The target is a MarR family winged helix-turn-helix transcriptional regulator from Marinobacter.

Target sequence: MKLRTNGIVFQVAELRDNAYDHVSKELRRLGLDDLAPSHGLILITLYRERALSLKDLSVRINKKKSSTTELVDKLIRLGYVEKTASSEDQRVKLVRLTEKSLSHKQDFKALSDSVNGRLYQGFTAEDKRELMRLMNKALANYS

Starting antibody Fv, numbered sequentially along each chain (H: marks heavy-chain residues, L: marks light-chain residues, and target residues have no prefix): VH: EVQLQESGPSLVKPSQTLSLTCSVTGDSIDNLFLSWIRKFPGNKLEYMGYIAYDGIINYHPSLKSRISITRDTSKNQYYLQLNSVTTEDTATYYCASTVGEVWGAGTTVTVSS VL: DIVLTQSPATLSVTPGDSVSLSCRASQSVSNSLHWYQQKSHESPRLLIKYAKRSESGIPSRFSGSGSGTDFTLSINSVETEDFGMYFCQQSKSKPYTFGGGTKLEIK

The two are predicted to dock like this:
């Protein structure tokens, strides 16, 4: 394998595309083929953070608010999430999980484990930490 | 592994309040939807209501004036109260998680003088 | 309220037979239809969730099909342990409701 330091942008894109293909194949295997990888990211975020406004959710998943709205609208139509008024401000709508999402929680855990297991094959714990450190260092140059 | 167990009285007099507890092991109730379901003599099942992972509650409309579903996250328990019971409330009462992936063993409650 | 009508009310079969149990909803429940088995003196056991998703540990002879208003639970080659009550339940519209059940019994 030939390592070139000036090609990292292509390597990152190839990694992302291959990981997304893996996620899509796993969603089909689990009978969740009505979902795209970005829907899974929304659900995983909500499993962790419980309920979020569309604004906060768009920040968490690093997508425009309009794109986030489209993803959430599909999740609502499929019954995975719903909107409810915030108890603190009735004008604010929060996106929250339904019982359907909780019924599939183990499917999404298995999906996450499958993707991370493939990604980190052959990695030590130190390798994982160093990868994240160097990725964050590079990302800081564009902020 | 999530496990559920109902507890409470097996006999309640008419007009009194039926109070049941669902004790949960294997997960925090902050992560669960919990339903109360009862089975009448004659094998008829009724979905009484639920409490969501975030505390949002839904009751069957026919019970709404008499039912209360609550929880205590520090004890990892759910509670059912049914006020002003009649003999028509005689049933086996179950707690169940989410869409019924896990059920308690059930507790039979007879409402009789 | 969405009414779930199960048929037949009783189904008498010999072990080894293959059977189909019907659940019909008074209006569409999409795929929010679940199947339970309840044997004498036991709690209900989830077999199939969301019309066709088998629960972990359920034998492969059980399968679910349908969407909207018409749903079927199929049992290929009934075993003696399968006898008991079968219920469908919808979770599309509140209040959530159960069907009246089908009793599967030995012929």
């Amino acid at each position: 394998m030939k390592l070139r330091t000036n090609g990292i942008v292509f390597q990152v894109a190839e990694l992302r595309d291959n990981a997304y293909d893996h996620v899509s194949k796993e969603l089909r295997r689990l009978g969740l083929d009505d979902l795209a990888p970005s829907h899974g990211l929304i659900l995983i975020t909500l499993y962790r953070e419980r309920a979020l406004s569309l604004k906060d959710l768009s920040v968490r998943i690093n997508k425009k608010k309009s794109s986030t709205t489209e993803l959430v609208d599909k999740l609502i139509r499929l019954g995975y999430v719903e909107k409810t008024a915030s108890s603190e401000d009735q004008r604010v709508k929060l996106v929250r999980l339904t019982e359907k999402s909780l019924s599939h929680k183990q499917d999404f855990k298995a999906l996450s484990d499958s993707v991370n297991g493939r990604l980190y094959q052959g990695f030590t714990a130190e390798d994982k930490r160093e990868l994240m450190r160097l990725m964050n260092k590079a990302l800081a140059n564009y902020s | 592994e999530v496990q559920l167990q109902e507890s409470g009285p097996s006999l309640v007099k008419p007009s009194q309040t039926l109070s049941l507890t669902c004790s949960v092991t294997g997960d925090s109730i902050d992560n669960l939807f919990l339903s109360w379901i009862r089975k009448f003599p004659g094998n008829k099942l009724e979905y009484m209501g639920y409490i969501a992972y975030d505390g949002i509650i839904n009751y069957h409309p026919s019970l709404k004036s008499r039912i209360s579903i609550t929880r205590d996250t520090s004890k990892n328990q759910y509670y059912l109260q049914l006020n002003s019971v009649t003999t028509e409330d005689t049933a086996t009462y179950y707690c169940a998680s989410t869409v019924g992936e896990v059920w308690g063993a059930g507790t039979t409650v007879t409402v009789s003088s | 309220d969405i009414v779930l009508t199960q048929s037949p009310a009783t189904l008498s079969v010999t072990p080894g037979d293959s059977v189909s149990l019907s659940c019909r909803a008074s209006q569409s429940v999409s795929n929010s239809l679940h199947w339970y088995q309840q044997k004498s003196h036991e709690s209900p056991r989830l077999l199939i969730k969301y019309a066709k998703r088998s629960e972990s540990g359920i034998p492969s002879r059980f399968s679910g099909s349908g969407s909207g208003t018409d749903f079927t639970l199929s049992i290929n080659s009934v075993e003696t342990e399968d006898f008991g009550m079968y219920f469908c339940q919808q979770s599309k519209s509140k209040p959530y409701t159960f069907g009246g059940g089908t009793k599967l019994e030995i012929k």

All structures, and all judgments of whether a mutation helps, harms or preserves binding, are computed rather than measured.

## Round 1: H:D30T

H:D30, in CDR-H1, hydrogen bonds through its backbone to R50. For the H:D30T variant, the predicted affinity improves, and it becomes the running best.

Threonine keeps the same backbone bond. The mutation removes a negative charge and adds a branched side chain, but the contacts do not explain the gain.

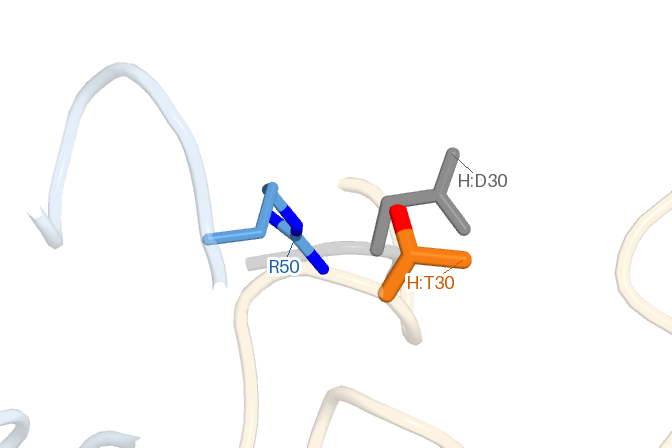
H:D30T beside R50, with the old side chain in gray, the new one in orange and the target in blue. The close-ups each come from a single predicted structure, whose polar contacts are dashed; the description keeps to bonds found in a majority of the models.

## Round 2: H:L34Y/L:N31D/L:R53F

H:L34 has no steady target contact, L:N31 in CDR-L1 hydrogen bonds to K100, and L:R53 in CDR-L2 forms a salt bridge with D107. When the three mutations are introduced, the modelled complex is tighter, and all are carried forward.

H:Y34 still makes no lasting contact, L:D31 forms a salt bridge with K100, and L:F53 lies against G31, L32 and H104. Elsewhere, H:F33 gains contact with T98 and H:Y53 with R50 and R96, while H:N31 loses a hydrogen bond to R50 and H:V99 loosens from E99. Charge pairing and aromatic packing plausibly help, but no single mutation can be credited.

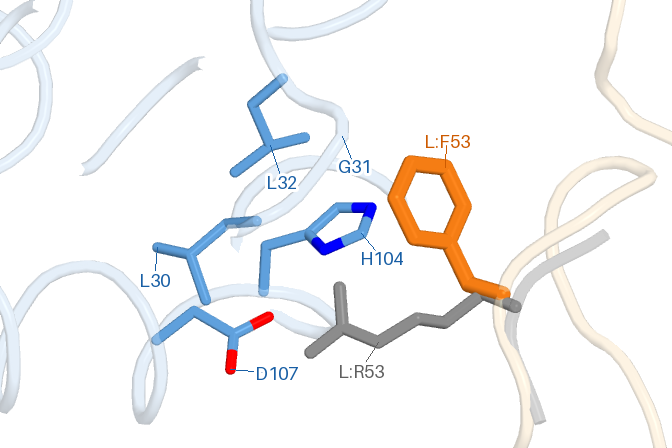
L:R53F with L30, G31, L32, H104 and D107 of the target.

## Round 3: L:E55L

L:E55, in CDR-L2, has no persistent contact with the target. With leucine there, the binder is expected to bind about as well as before, and the running best stays.

Leucine does not engage the target either. H:V99 gains packing and a backbone hydrogen bond with E99 while L:Y96 loses its bond to that residue, shifts that may offset each other.

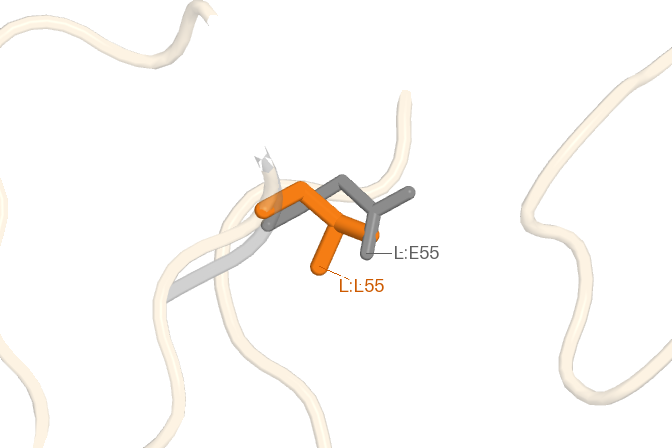
L:E55L, with no target residue near enough to draw.

## Round 4: H:L32F/L:K49H/L:Y50W

H:L32 grazes L102, and the framework residue L:K49 hydrogen bonds to the S103 backbone. L:Y50, in CDR-L2, rests on K100 and bonds to its backbone. For this variant, the predicted affinity declines sharply, and the mutations are dropped.

H:F32 remains marginal, H:H49 lies against S103, and L:W50 covers E99, K100 and S103 with a hydrogen bond to S103. Both bonds to the target backbone are gone, and the broader packing may be a poor substitute, although the individual effects are not separated.

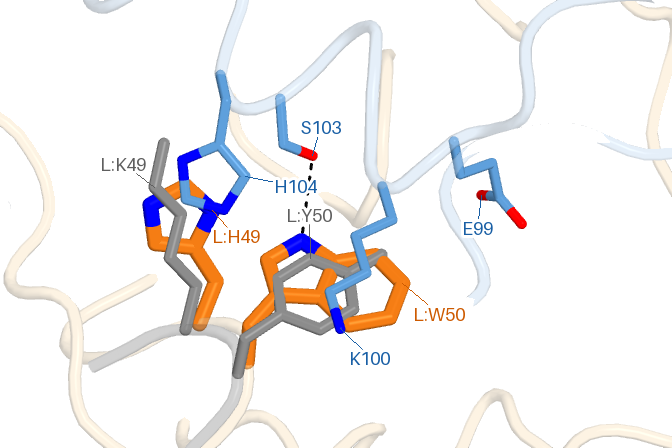
L:Y50W and L:K49H with E99, K100, S103 and H104.

## Round 5: L:K52S/L:F53S/L:Y96L

L:K52 hydrogen bonds to the G31 backbone, and L:F53 covers G31, L32 and H104. L:Y96, in CDR-L3, touches and hydrogen bonds to E99. When these mutations are introduced, the complex is predicted to be much weaker, so the running best stands.

The variant cannot be placed reliably on the target, leaving its contacts unknown. Smaller side chains probably remove several supports at once.

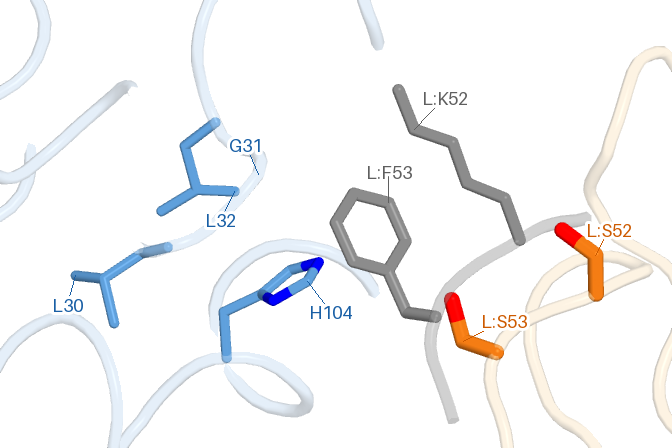
L:F53S and L:K52S with L30, G31, L32 and H104 of the target.

## Round 6: H:L32M

H:L32, in CDR-H1, only brushes L102. As for H:L32M, the binder ends up with about the same computed affinity, and the mutation is not kept.

The flexible methionine does settle against L102, but this added contact apparently contributes little.

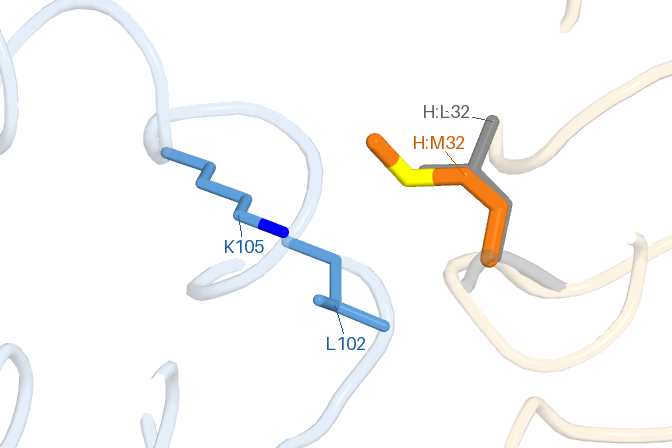
H:L32M with L102 and K105.

## Round 7: H:N31Y

H:N31, also in CDR-H1, makes glancing contact with R50 and L102. For the H:N31Y variant, the predicted affinity declines, and asparagine stays.

Tyrosine lies against R50. Aromatic rings often pair well with arginine, so this contact alone does not account for the loss.

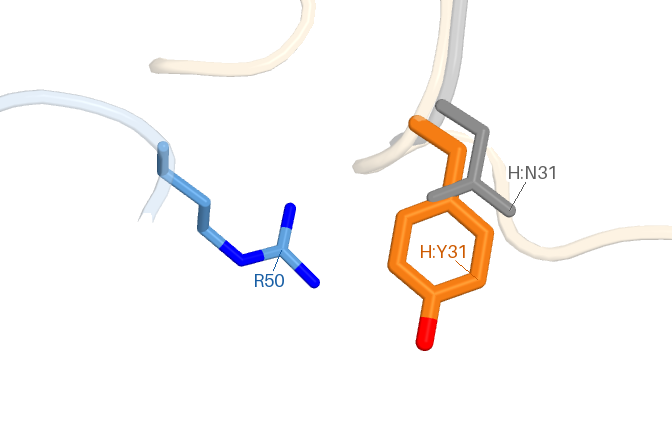
H:N31Y beside R50.

## Round 8: L:F53H

L:F53 spans the target's loop residues G31 and L32 and its helix residue H104. When L:F53H is introduced, the modelled complex is about as tight as before, and phenylalanine is retained.

Histidine keeps G31 and H104 but loses L32, while H:E101 and L:K49 gain hydrogen bonds to S103. A flat ring seems to serve here even when it is smaller and more polar.

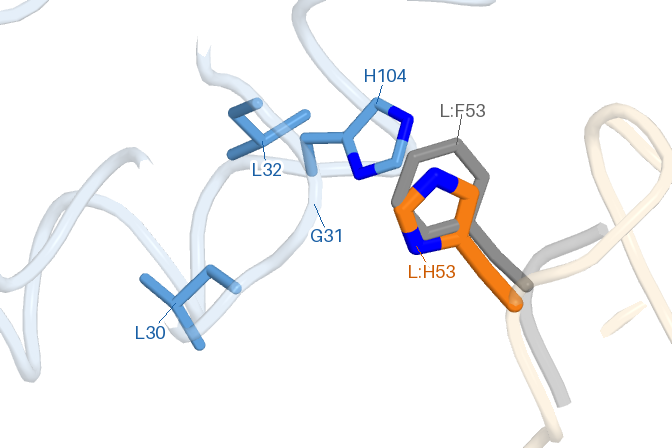
L:F53H with L30, G31, L32 and H104 of the target.

## Round 9: H:Y53W/H:T98R/L:D31E

H:Y53, in CDR-H2, nestles among R50, R96, L97 and L102 and hydrogen bonds to the backbones of R50 and L97. H:T98, in CDR-H3, touches E99 and S103, and L:D31 pairs with K100. With all three replaced, the binder is expected to bind far worse, and the running best is unchanged.

No dependable bound structure emerges. Tryptophan lacks the tyrosine hydroxyl, and every replacement is larger than the original, so lost hydrogen bonding and crowding are both possible causes.

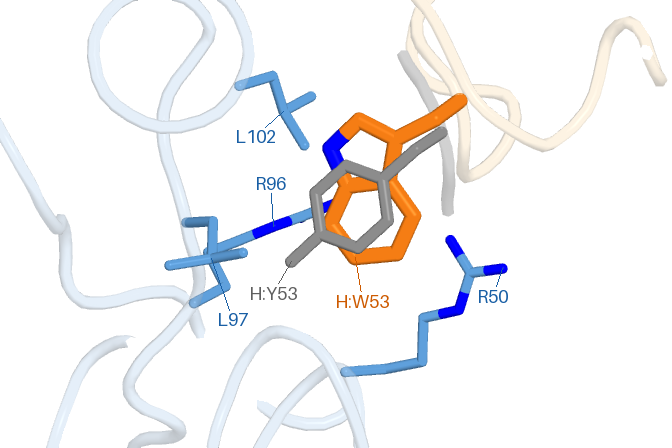
H:Y53W with R50, R96, L97 and L102.

## Round 10: H:F33L

H:F33, in CDR-H1, lies across T98, E99 and L102, where a target loop enters a helix. For the H:F33L variant, the predicted affinity falls steeply, and the mutation is discarded.

Leucine reaches only E99. Since both side chains are hydrophobic, the breadth of the ring is probably what matters.

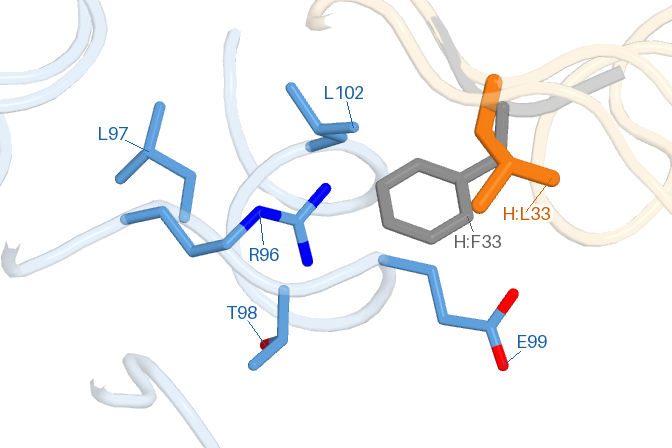
H:F33L with R96, L97, T98, E99 and L102.

## Round 11: H:I56R

H:I56, in CDR-H2, rests on the strand residues T84 and R96. When H:I56R is introduced, the computed complex is weaker, so isoleucine remains.

Arginine forms a salt bridge with E82 and a hydrogen bond to the L97 backbone. However, it also lies against the positively charged R96, and H:Y53 loses its packing there. Repulsion and lost packing likely outweigh the new polar contacts.

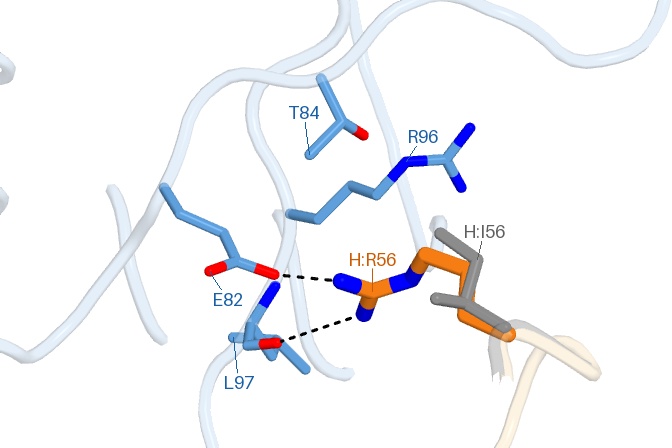
H:I56R with E82, T84, R96 and L97.

## Round 12: H:T98R

H:T98 sits against the helix residues E99 and S103, and its mutation from round 9 now appears alone. The binder ends up with far worse predicted binding, and threonine stays.

Arginine merely skims E99, and L:K52 loses its bond to the G31 backbone. The long, charged side chain probably fits poorly and disturbs the wider interface. It could explain much of the loss in round 9, though the other two mutations may also be harmful.

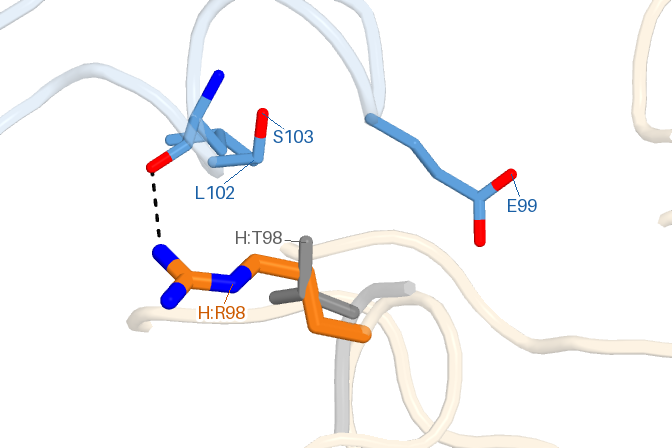
H:T98R with E99, L102 and S103.

## Round 13: H:Y50H/H:E101H/L:Y50T

H:Y50 lightly touches E99, H:E101 lightly touches S103, and L:Y50 holds K100 by packing and a bond to its backbone. For this variant, the modelled affinity drops greatly, and nothing is carried forward.

H:H50 stays marginal, H:H101 has no steady contact, and L:T50 touches K100 and H104, hydrogen bonding to the latter. E99 exchanges its bond with L:Y96 for bonds with H:Y47 and the H:V99 backbone, and R96 packs against H:F33 instead of H:I56. As in round 4, losing the bond to the K100 backbone may matter, but neither round isolates it.

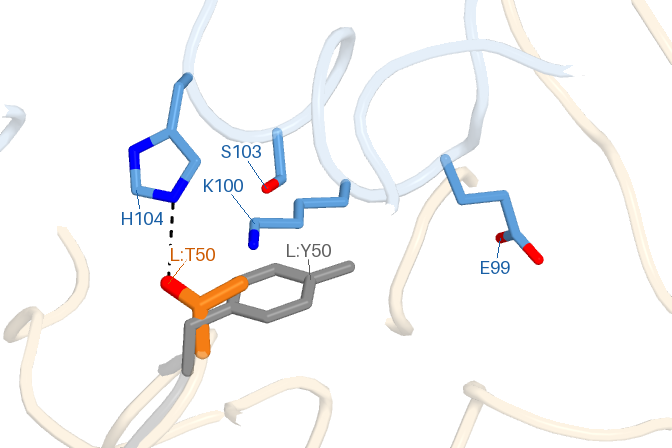
L:Y50T with E99, K100, S103 and H104.

## Round 14: H:F33W/H:Y50H/H:V99D

H:F33 covers T98, E99 and L102, while H:Y50 grazes E99 and H:V99 grazes E99 and S103. When these mutations are introduced, the predicted complex is much weaker, and the running best holds.

The binding geometry is too uncertain to assign contacts. Tryptophan may be too bulky for the phenylalanine site, and aspartate may repel E99.

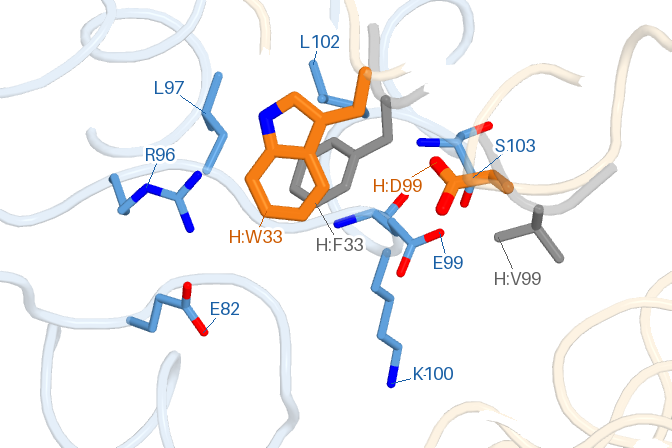
H:F33W and H:V99D laid onto the pose of the running best, with target residues including R96, E99, L102 and S103.

## The final design

The overall best is the round 2 design, H:D30T/H:L34Y/L:N31D/L:R53F. It is predicted to bind far better than the starting antibody, and its interface is modelled with moderate confidence.

Final sequence: VH: EVQLQESGPSLVKPSQTLSLTCSVTGDSITNLFYSWIRKFPGNKLEYMGYIAYDGIINYHPSLKSRISITRDTSKNQYYLQLNSVTTEDTATYYCASTVGEVWGAGTTVTVSS VL: DIVLTQSPATLSVTPGDSVSLSCRASQSVSDSLHWYQQKSHESPRLLIKYAKFSESGIPSRFSGSGSGTDFTLSINSVETEDFGMYFCQQSKSKPYTFGGGTKLEIK

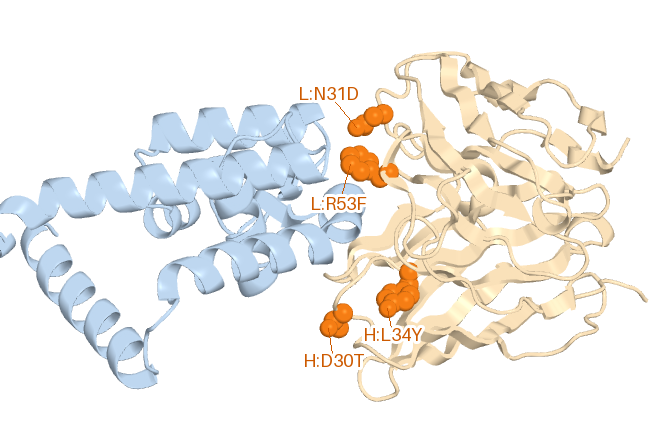
The whole final complex, with the target in pale blue, the binder in pale orange and the mutated side chains as orange spheres.

## What the target wants

The predictions favor a binder that covers R96 through H104 and reaches the loops at R50 and G31. Single mutations give the clearest preferences: phenylalanine at H:33, a compact threonine at H:98, a nonpolar isoleucine at H:56, and threonine over aspartate at H:30.

Combined mutations support the rest less directly. They point to tyrosines that both pack and hydrogen bond at H:53, L:50 and L:96, lysines that reach the target backbone at L:49 and L:52, and aspartate at L:31 opposite K100. At L:53, either phenylalanine or histidine serves. H:D54 forms a salt bridge with R96 but is never varied.

The predictions argue against shrinking H:F33, placing arginine at H:98 or at H:56 beside R96, putting tyrosine at H:31, and trading hydrogen bonds to the target backbone for extra packing.